# Substitutions in a minibinder against a fibronectin type-III domain-containing protein

The target, a fibronectin type-III domain-containing protein from Flavobacteriaceae: MKRWILCLSLLCFSCDDITEVEDISEETLVVLAPVNDAVVITNNLTFTWEGVEAAETYHLQIATPNFASAVQIVKDTTLNTTSFATTLNNNSYQWRVRAEKSGYHTTYTTQNFRVEE

The starting binder: DDRMTAEIKRRFRELIRENARRIEERLRASRGEPHVELLGEENGISYYYKMANGNLAFFAQRGGRPYSYPTVRAEDFEAFLQQ

Modelled complex:
């Protein structure tokens, strides 16, 4: 295997592996619900996403109508789970979530949605 | 749209209860990979559930527009059915 050849010729007693603290922001956080442009048909919502293996926490935010022109940041919370439940009034929203670990993070995964109970 | 969301909500409640045993069996049998399954179709609306990473997401589509129903953690599904 090529990595053994590298270990033989580059057998470093301390592997200064450039990928050791690689920017986790290159990983993509995959959301389950609500997806982009969804009409959420209940006022009781659960936001869910797939976990990122290295993550310690997740930072979730909800804005109305969106983050770029936010009238309000409705939620801004840090979680150690992959789901978040809350109640929202009928309105248009944007939500985003990122994984975090030891001072680095993924990019936000962002979705538009509307609540129409 | 308001009538549409009420219809979708009503039908989801029915379909989830009708398929509860099958969903529970799927949750117990295999949860490693993402899974999407049709629950039913009615009046041009397709109703689905998706499971991944310990979560169940329920959604419907009509003419390409997604409608999202409450998502639950797999461990909470039995309690969800009691609602």
């Amino acid at each position: 295997m090529k990595r053994w050849i590298l270990c033989l010729s580059l057998l470093c007693f301390s592997c200064d592996d450039i990928t050791e603290v690689e920017d986790i922001s290159e990983e993509t956080l995959v959301v389950l619900a609500p997806v982009n442009d969804a009409v959420v048909i209940t006022n009781n919502l659960t936001f869910t996403w797939e976990g990122v293996e290295a993550a310690e926490t997740y930072h979730l935010q909800i804005a109305t109508p969106n983050f770029a022109s936010a009238v309000q940041i409705v939620k801004d919370t840090t979680l150690n789970t992959t789901s978040f439940a809350t109640t929202l009034n009928n309105n248009s929203y944007q939500w985003r979530v990122r994984a975090e670990k030891s001072g680095y993070h993924t990019t936000y995964t962002t979705q538009n949605f509307r609540v129409e109970e | 749209d308001d009538r549409m969301t009420a219809e979708i909500k009503r039908r989801f409640r029915e379909l989830i209860r009708e398929n509860a045993r099958r969903i529970e069996e799927r949750l117990r049998a295999s949860r490693g990979e993402p899974h999407v399954e049709l629950l039913g179709e009615e009046n041009g609306i397709s109703y689905y559930y998706k499971m991944a990473n310990g979560n169940l997401a329920f959604f419907a589509q009509r003419g390409g527009r997604p409608y999202s129903y409450p998502t639950v953690r797999a461990e909470d599904f039995e309690a969800f059915l009691q609602q």

Every structure and effect described here comes from computational prediction rather than measurement.

## Round 1: K9W+S68K

Binder Lys9 packs against target Ile41, hydrogen-bonds to its backbone and forms a salt bridge with Glu117. Binder Ser68, in strand 4, pairs backbones with target Val39 and Ile41 and touches Val40. Would you expect K9W+S68K to loosen the binder's hold?

Yes, the predicted hold loosens greatly, and no reliable pose remains. Either bulky replacement could crowd the interface, but their effects cannot be separated.

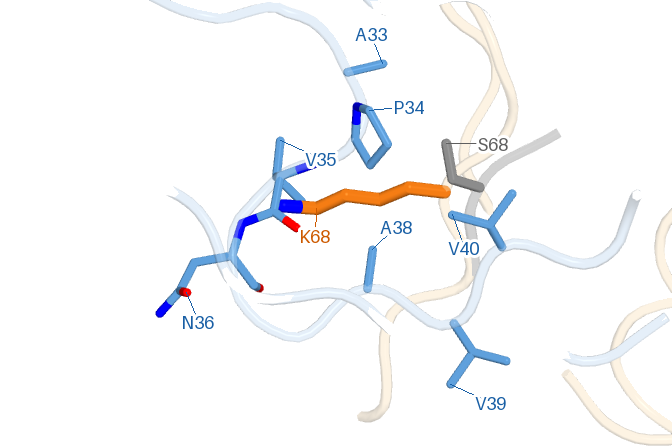
S68K overlaid on the earlier pose near target Ala33 to Asn36 and Ala38 to Val40, with the old side chain gray, the new one orange and target residues blue. Each close-up shows one of several predicted models, with close polar atoms joined by dashes; the text goes by what most predictions agree on, which may be fewer bonds.

## Round 2: A57G

Binder Ala57, in strand 3, grazes target Leu32 and Ala33. Which should bind more tightly, the A57G variant or the running best?

The running best, still the starting design, is predicted to. The variant's placement is uncertain, perhaps because glycine makes the strand too flexible.

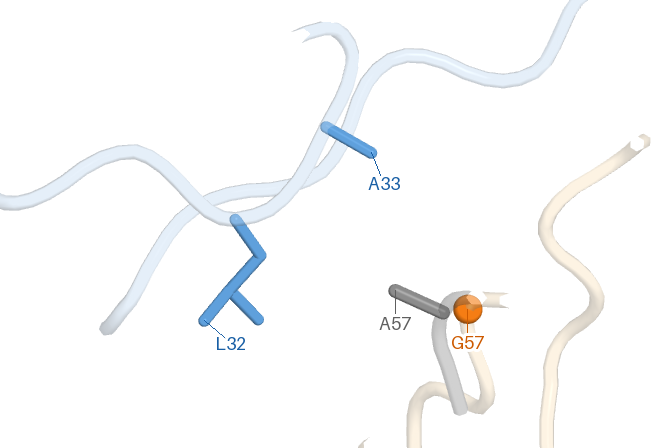
A57G beside target Leu32 and Ala33.

## Round 3: P66R

Binder Pro66, in strand 4, rests against target Val35 and Ala38 and shares a backbone hydrogen bond with Val39. What is the expected affinity change for P66R?

A large decrease, with no dependable pose. A long, charged side chain probably suits this nonpolar patch less well than a compact ring.

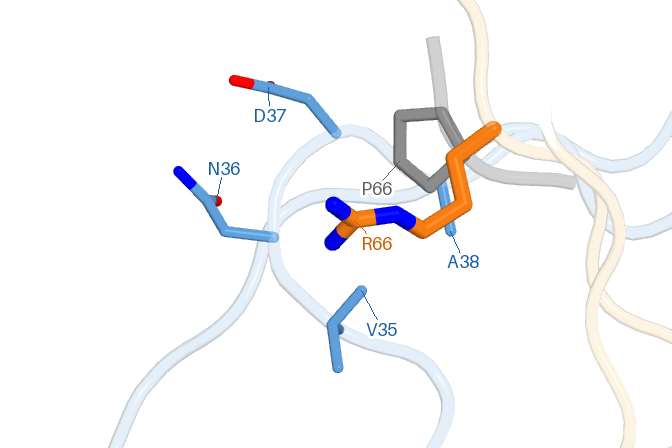
P66R beside target Val35, Asn36, Asp37 and Ala38.

## Round 4: Y67T

Binder Tyr67, also in strand 4, lies across target Val39 and Ile41. Were the binder to carry Y67T, how would it fare?

Likely worse than the running best, and the modelled complex becomes uncertain. Threonine favors strands, but may be too short to cover these hydrophobic residues.

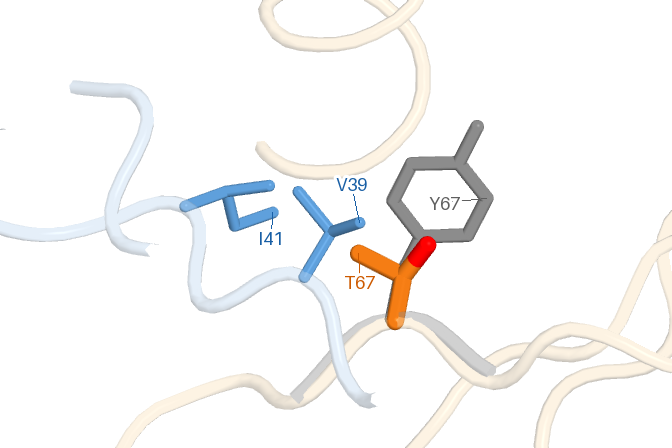
Y67T beside target Val39 and Ile41.

## Round 5: I8V+K50A

Binder Ile8, in helix 1, touches target Ile41, while binder Lys50, in strand 2, leans on target Leu32. Is I8V+K50A a gain or a loss for binding?

Seemingly a large loss in predicted binding, without a trustworthy pose. Both substitutions shorten side chains and could remove packing, so neither can be singled out.

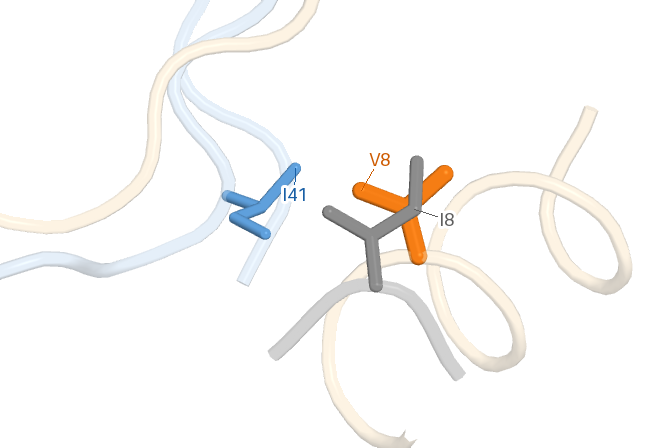
I8V beside target Ile41.

## Round 6: D1N+P66I

The binder's terminal Asp1 only brushes target Glu116, whereas its Pro66 sits against target Val35 and Ala38. Is binding better after D1N+P66I, or not?

It is predicted to be worse, and the pose is unresolved. Given round 3, losing proline is the likelier cause, suggesting that hydrophobicity alone cannot replace its shape.

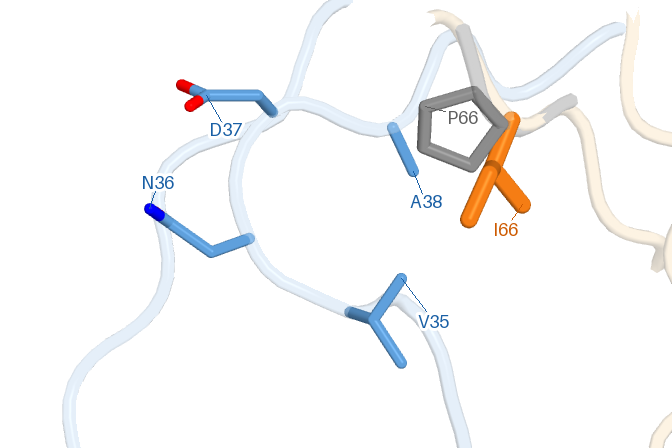
P66I overlaid on the earlier pose near target Val35 to Ala38.

## Round 7: N55H+Y69W

Binder Asn55, in strand 3, touches target Thr48 and hydrogen-bonds to Thr82. Binder Tyr69, in strand 4, meets target Ile41. Would you expect N55H+Y69W to loosen the hold?

No, the predicted hold tightens, and both substitutions are carried forward. His55 keeps the contact with target Thr48 but loses the hydrogen bond, and Trp69 stays on target Ile41. Binder Asn53 gains a hydrogen bond to the backbone of target Thr82, while binder Thr71 leaves target Thr48. Either new ring may pack better, but their contributions are not isolated.

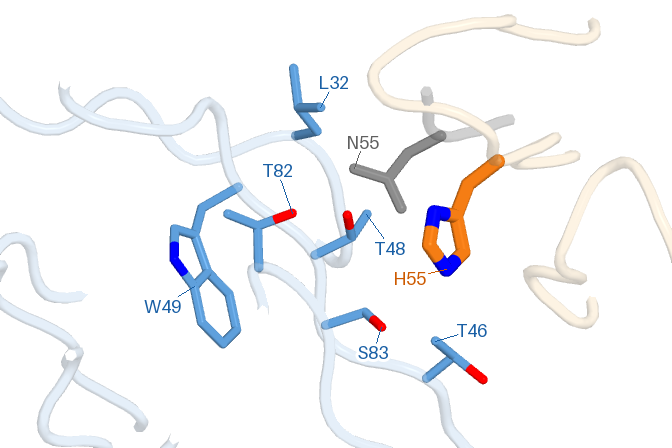
N55H among target Leu32, Thr46, Thr48, Trp49, Thr82 and Ser83.

## Round 8: N53Q

Asn53, in a binder loop, touches target Leu32 and hydrogen-bonds to target Trp49 and Thr82. Compare N53Q with the running best: which binds more tightly?

The running best does, by prediction. Gln53 trades those contacts for packing against target Glu50, although binder Tyr67 and Thr71 gain contact with target Ile41 and Thr48, respectively. The longer amide may not fit where asparagine sits.

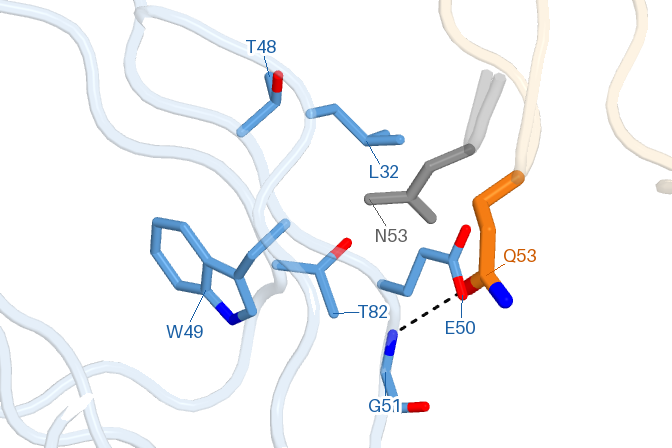
N53Q near target Leu32, Thr48 to Gly51, and Thr82.

## Round 9: S68A

Binder Ser68 faces target Val40 while its backbone bonds to Val39 and Ile41. What is the expected affinity change for S68A?

An increase, so S68A joins the running best. Ala68 keeps the same contacts. A methyl group plausibly suits the nonpolar surroundings better than a hydroxyl, which is costly to bury without a partner.

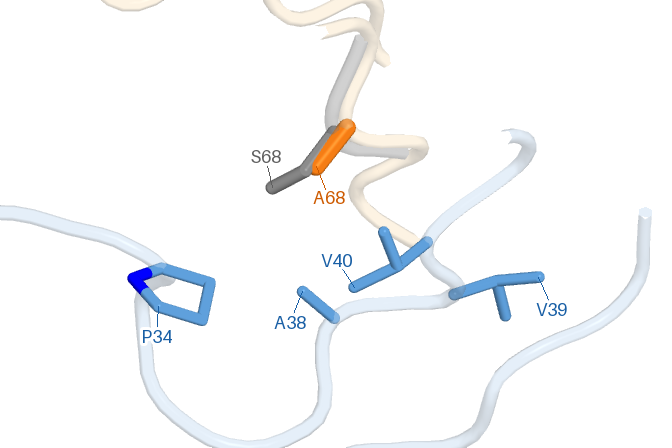
S68A beside target Pro34, Ala38, Val39 and Val40.

## Round 10: T5I+M51L

Binder Thr5, in helix 1, touches target Ile41; binder Met51, in strand 2, has no lasting target contact. How would a binder carrying T5I+M51L fare?

Likely better than the running best, according to the prediction, and both substitutions are kept. Ile5 reaches target Glu116 as well as Ile41, while Leu51 stays off the interface. Broader packing by isoleucine is plausible, though leucine could help through the fold.

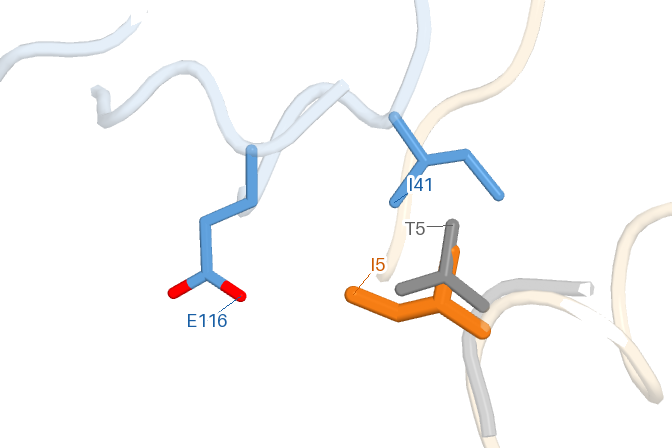
T5I beside target Ile41 and Glu116.

## Round 11: R26Q+A68L

Binder Arg26, in helix 1, makes no persistent target contact, and binder Ala68 sits against target Val40. Would you call R26Q+A68L a gain or a loss?

Seemingly a loss in computed binding. Gln26 remains uninvolved, while Leu68 keeps the strand pairing and also reaches target Pro34. Binder Arg65 gains a hydrogen bond to target Asp37, but binder Lys50, Asn53 and Thr71 lose theirs to target Leu32, Thr48 and Thr46, respectively. Leucine's bulk may shift the binder, though it is not tested alone.

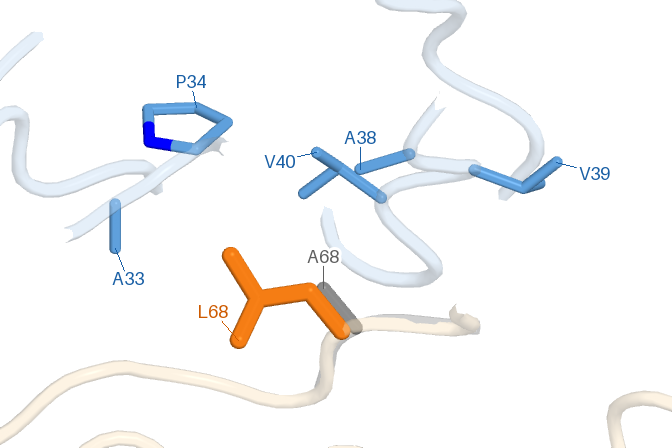
A68L beside target Ala33, Pro34 and Ala38 to Val40.

## Round 12: N53G+W69Y

Binder Asn53 now touches target Leu32 and hydrogen-bonds to Thr48, Trp49 and Thr82. Binder Trp69 covers target Ile41. Is binding better after N53G+W69Y?

Not better; predicted binding is about unchanged, and the running best stays. Gly53 merely grazes target Leu32, Tyr69 still meets target Ile41, and binder Phe59 loses touch with target Val35. Unless the substitutions offset each other, neither the asparagine's hydrogen bonds nor the larger ring seems essential.

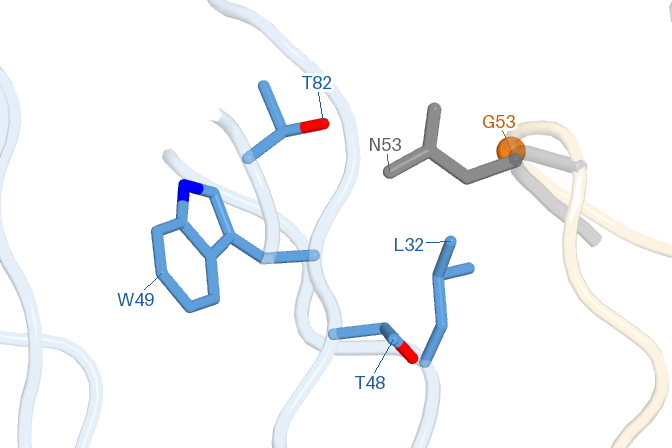
N53G near target Leu32, Thr48, Trp49 and Thr82.

## Round 13: R21E+Q61E

Neither binder Arg21, in helix 1, nor Gln61, in strand 3, consistently touches the target. Would you expect R21E+Q61E to loosen the hold?

No, the modelled hold is essentially unchanged, and neither is kept. The glutamates also stay off the interface, which probably explains why the added negative charge matters little.

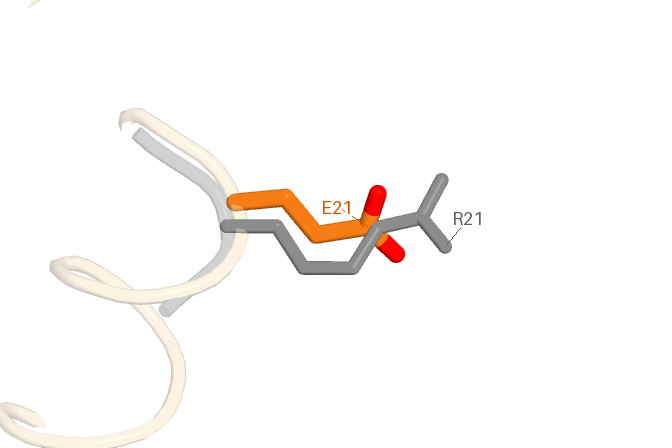
R21E, with no target residue close enough to be drawn.

## Round 14: N43D

Asn43 lies in a binder loop without regular target contact. Which binds more tightly, the N43D variant or the running best?

Neither; they look equivalent in the prediction, so the running best stands. Asp43 is similar in size and likewise does not engage the target.

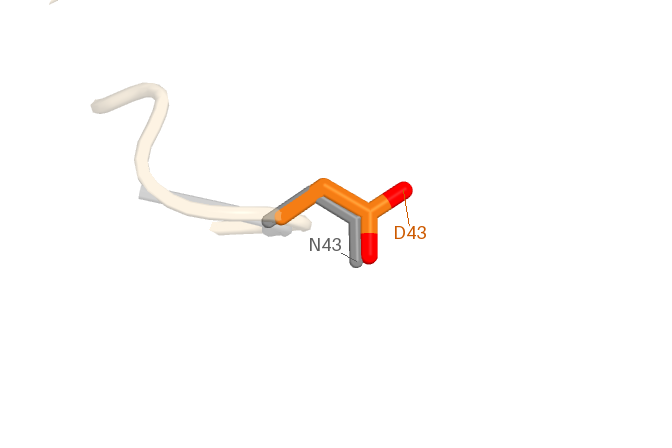
N43D, with no target residue near enough to show.

## Round 15: N53G+P66R

Binder Asn53 bonds to target Thr48, Trp49 and Thr82, and binder Pro66 nestles against target Val35 and Ala38. What affinity change is expected for N53G+P66R?

A decrease. Gly53 gives up those hydrogen bonds. Arg66 keeps the contact with target Val35 and the backbone bond to Val39, but loses Ala38. Since glycine appears tolerated in round 12 and arginine alone hurts in round 3, P66R is the likelier cause.

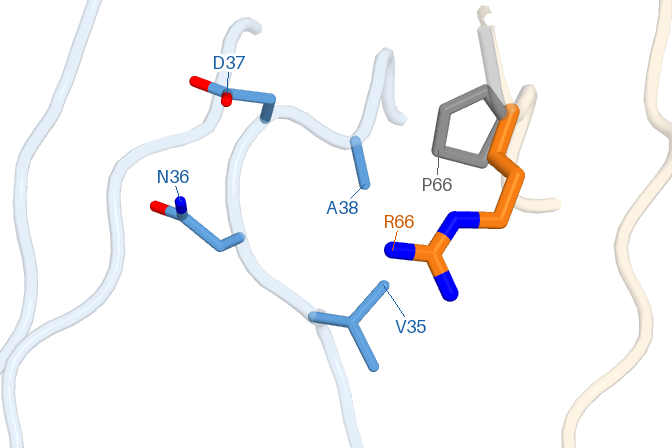
P66R near target Val35 to Ala38.

## Round 16: A68G

Binder Ala68 sets its methyl group against target Val40, between backbone bonds to Val39 and Ile41. Were the binder to carry A68G, how would it fare?

It is predicted to fare far worse than the running best. Gly68 retains the backbone bonds but loses the packing. Binder Lys50 loses its hydrogen bond to target Leu32, and binder Asn53 loses its contact with Leu32 and its bond to target Thr48, although binder His55 gains contact with target Ser83. Removing the methyl probably leaves a gap and loosens the strand.

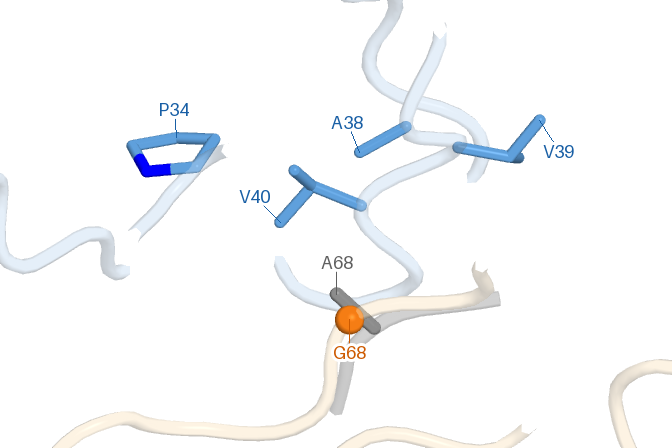
A68G beside target Pro34, Ala38, Val39 and Val40.

## T5I+M51L+N55H+S68A+Y69W

The overall best design emerges from round 10. It has a confidently modelled interface and is predicted to bind far better than the starting design.

Its sequence: DDRMIAEIKRRFRELIRENARRIEERLRASRGEPHVELLGEENGISYYYKLANGHLAFFAQRGGRPYAWPTVRAEDFEAFLQQ

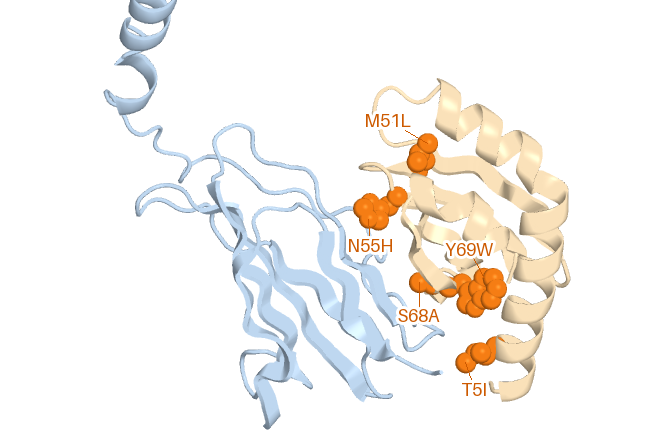
The whole final complex, with the target pale blue, the binder pale orange and the side chains that differ from the start as orange spheres.

The predictions favor a binder whose strand 4 pairs with the backbone of target Val39 and Ile41 and surrounds that pairing with closely fitting nonpolar groups. On the binder, this means proline at 66 against target Val35 and Ala38, tyrosine at 67 across target Val39 and Ile41, and alanine at 68 against target Val40. Either tyrosine or tryptophan appears workable at 69.

Around this strand, the favored design covers target Ile41 with binder Ile5, Ile8 and Lys9, meets target Leu32 with binder Lys50, and sets binder His55 against target Thr48, though these preferences rest on paired substitutions. The predictions argue against glycine at binder positions 57 and 68, threonine at 67, glutamine at 53, replacing Pro66 and, less certainly, bulky side chains at 68. The charge changes tried away from the interface make little predicted difference.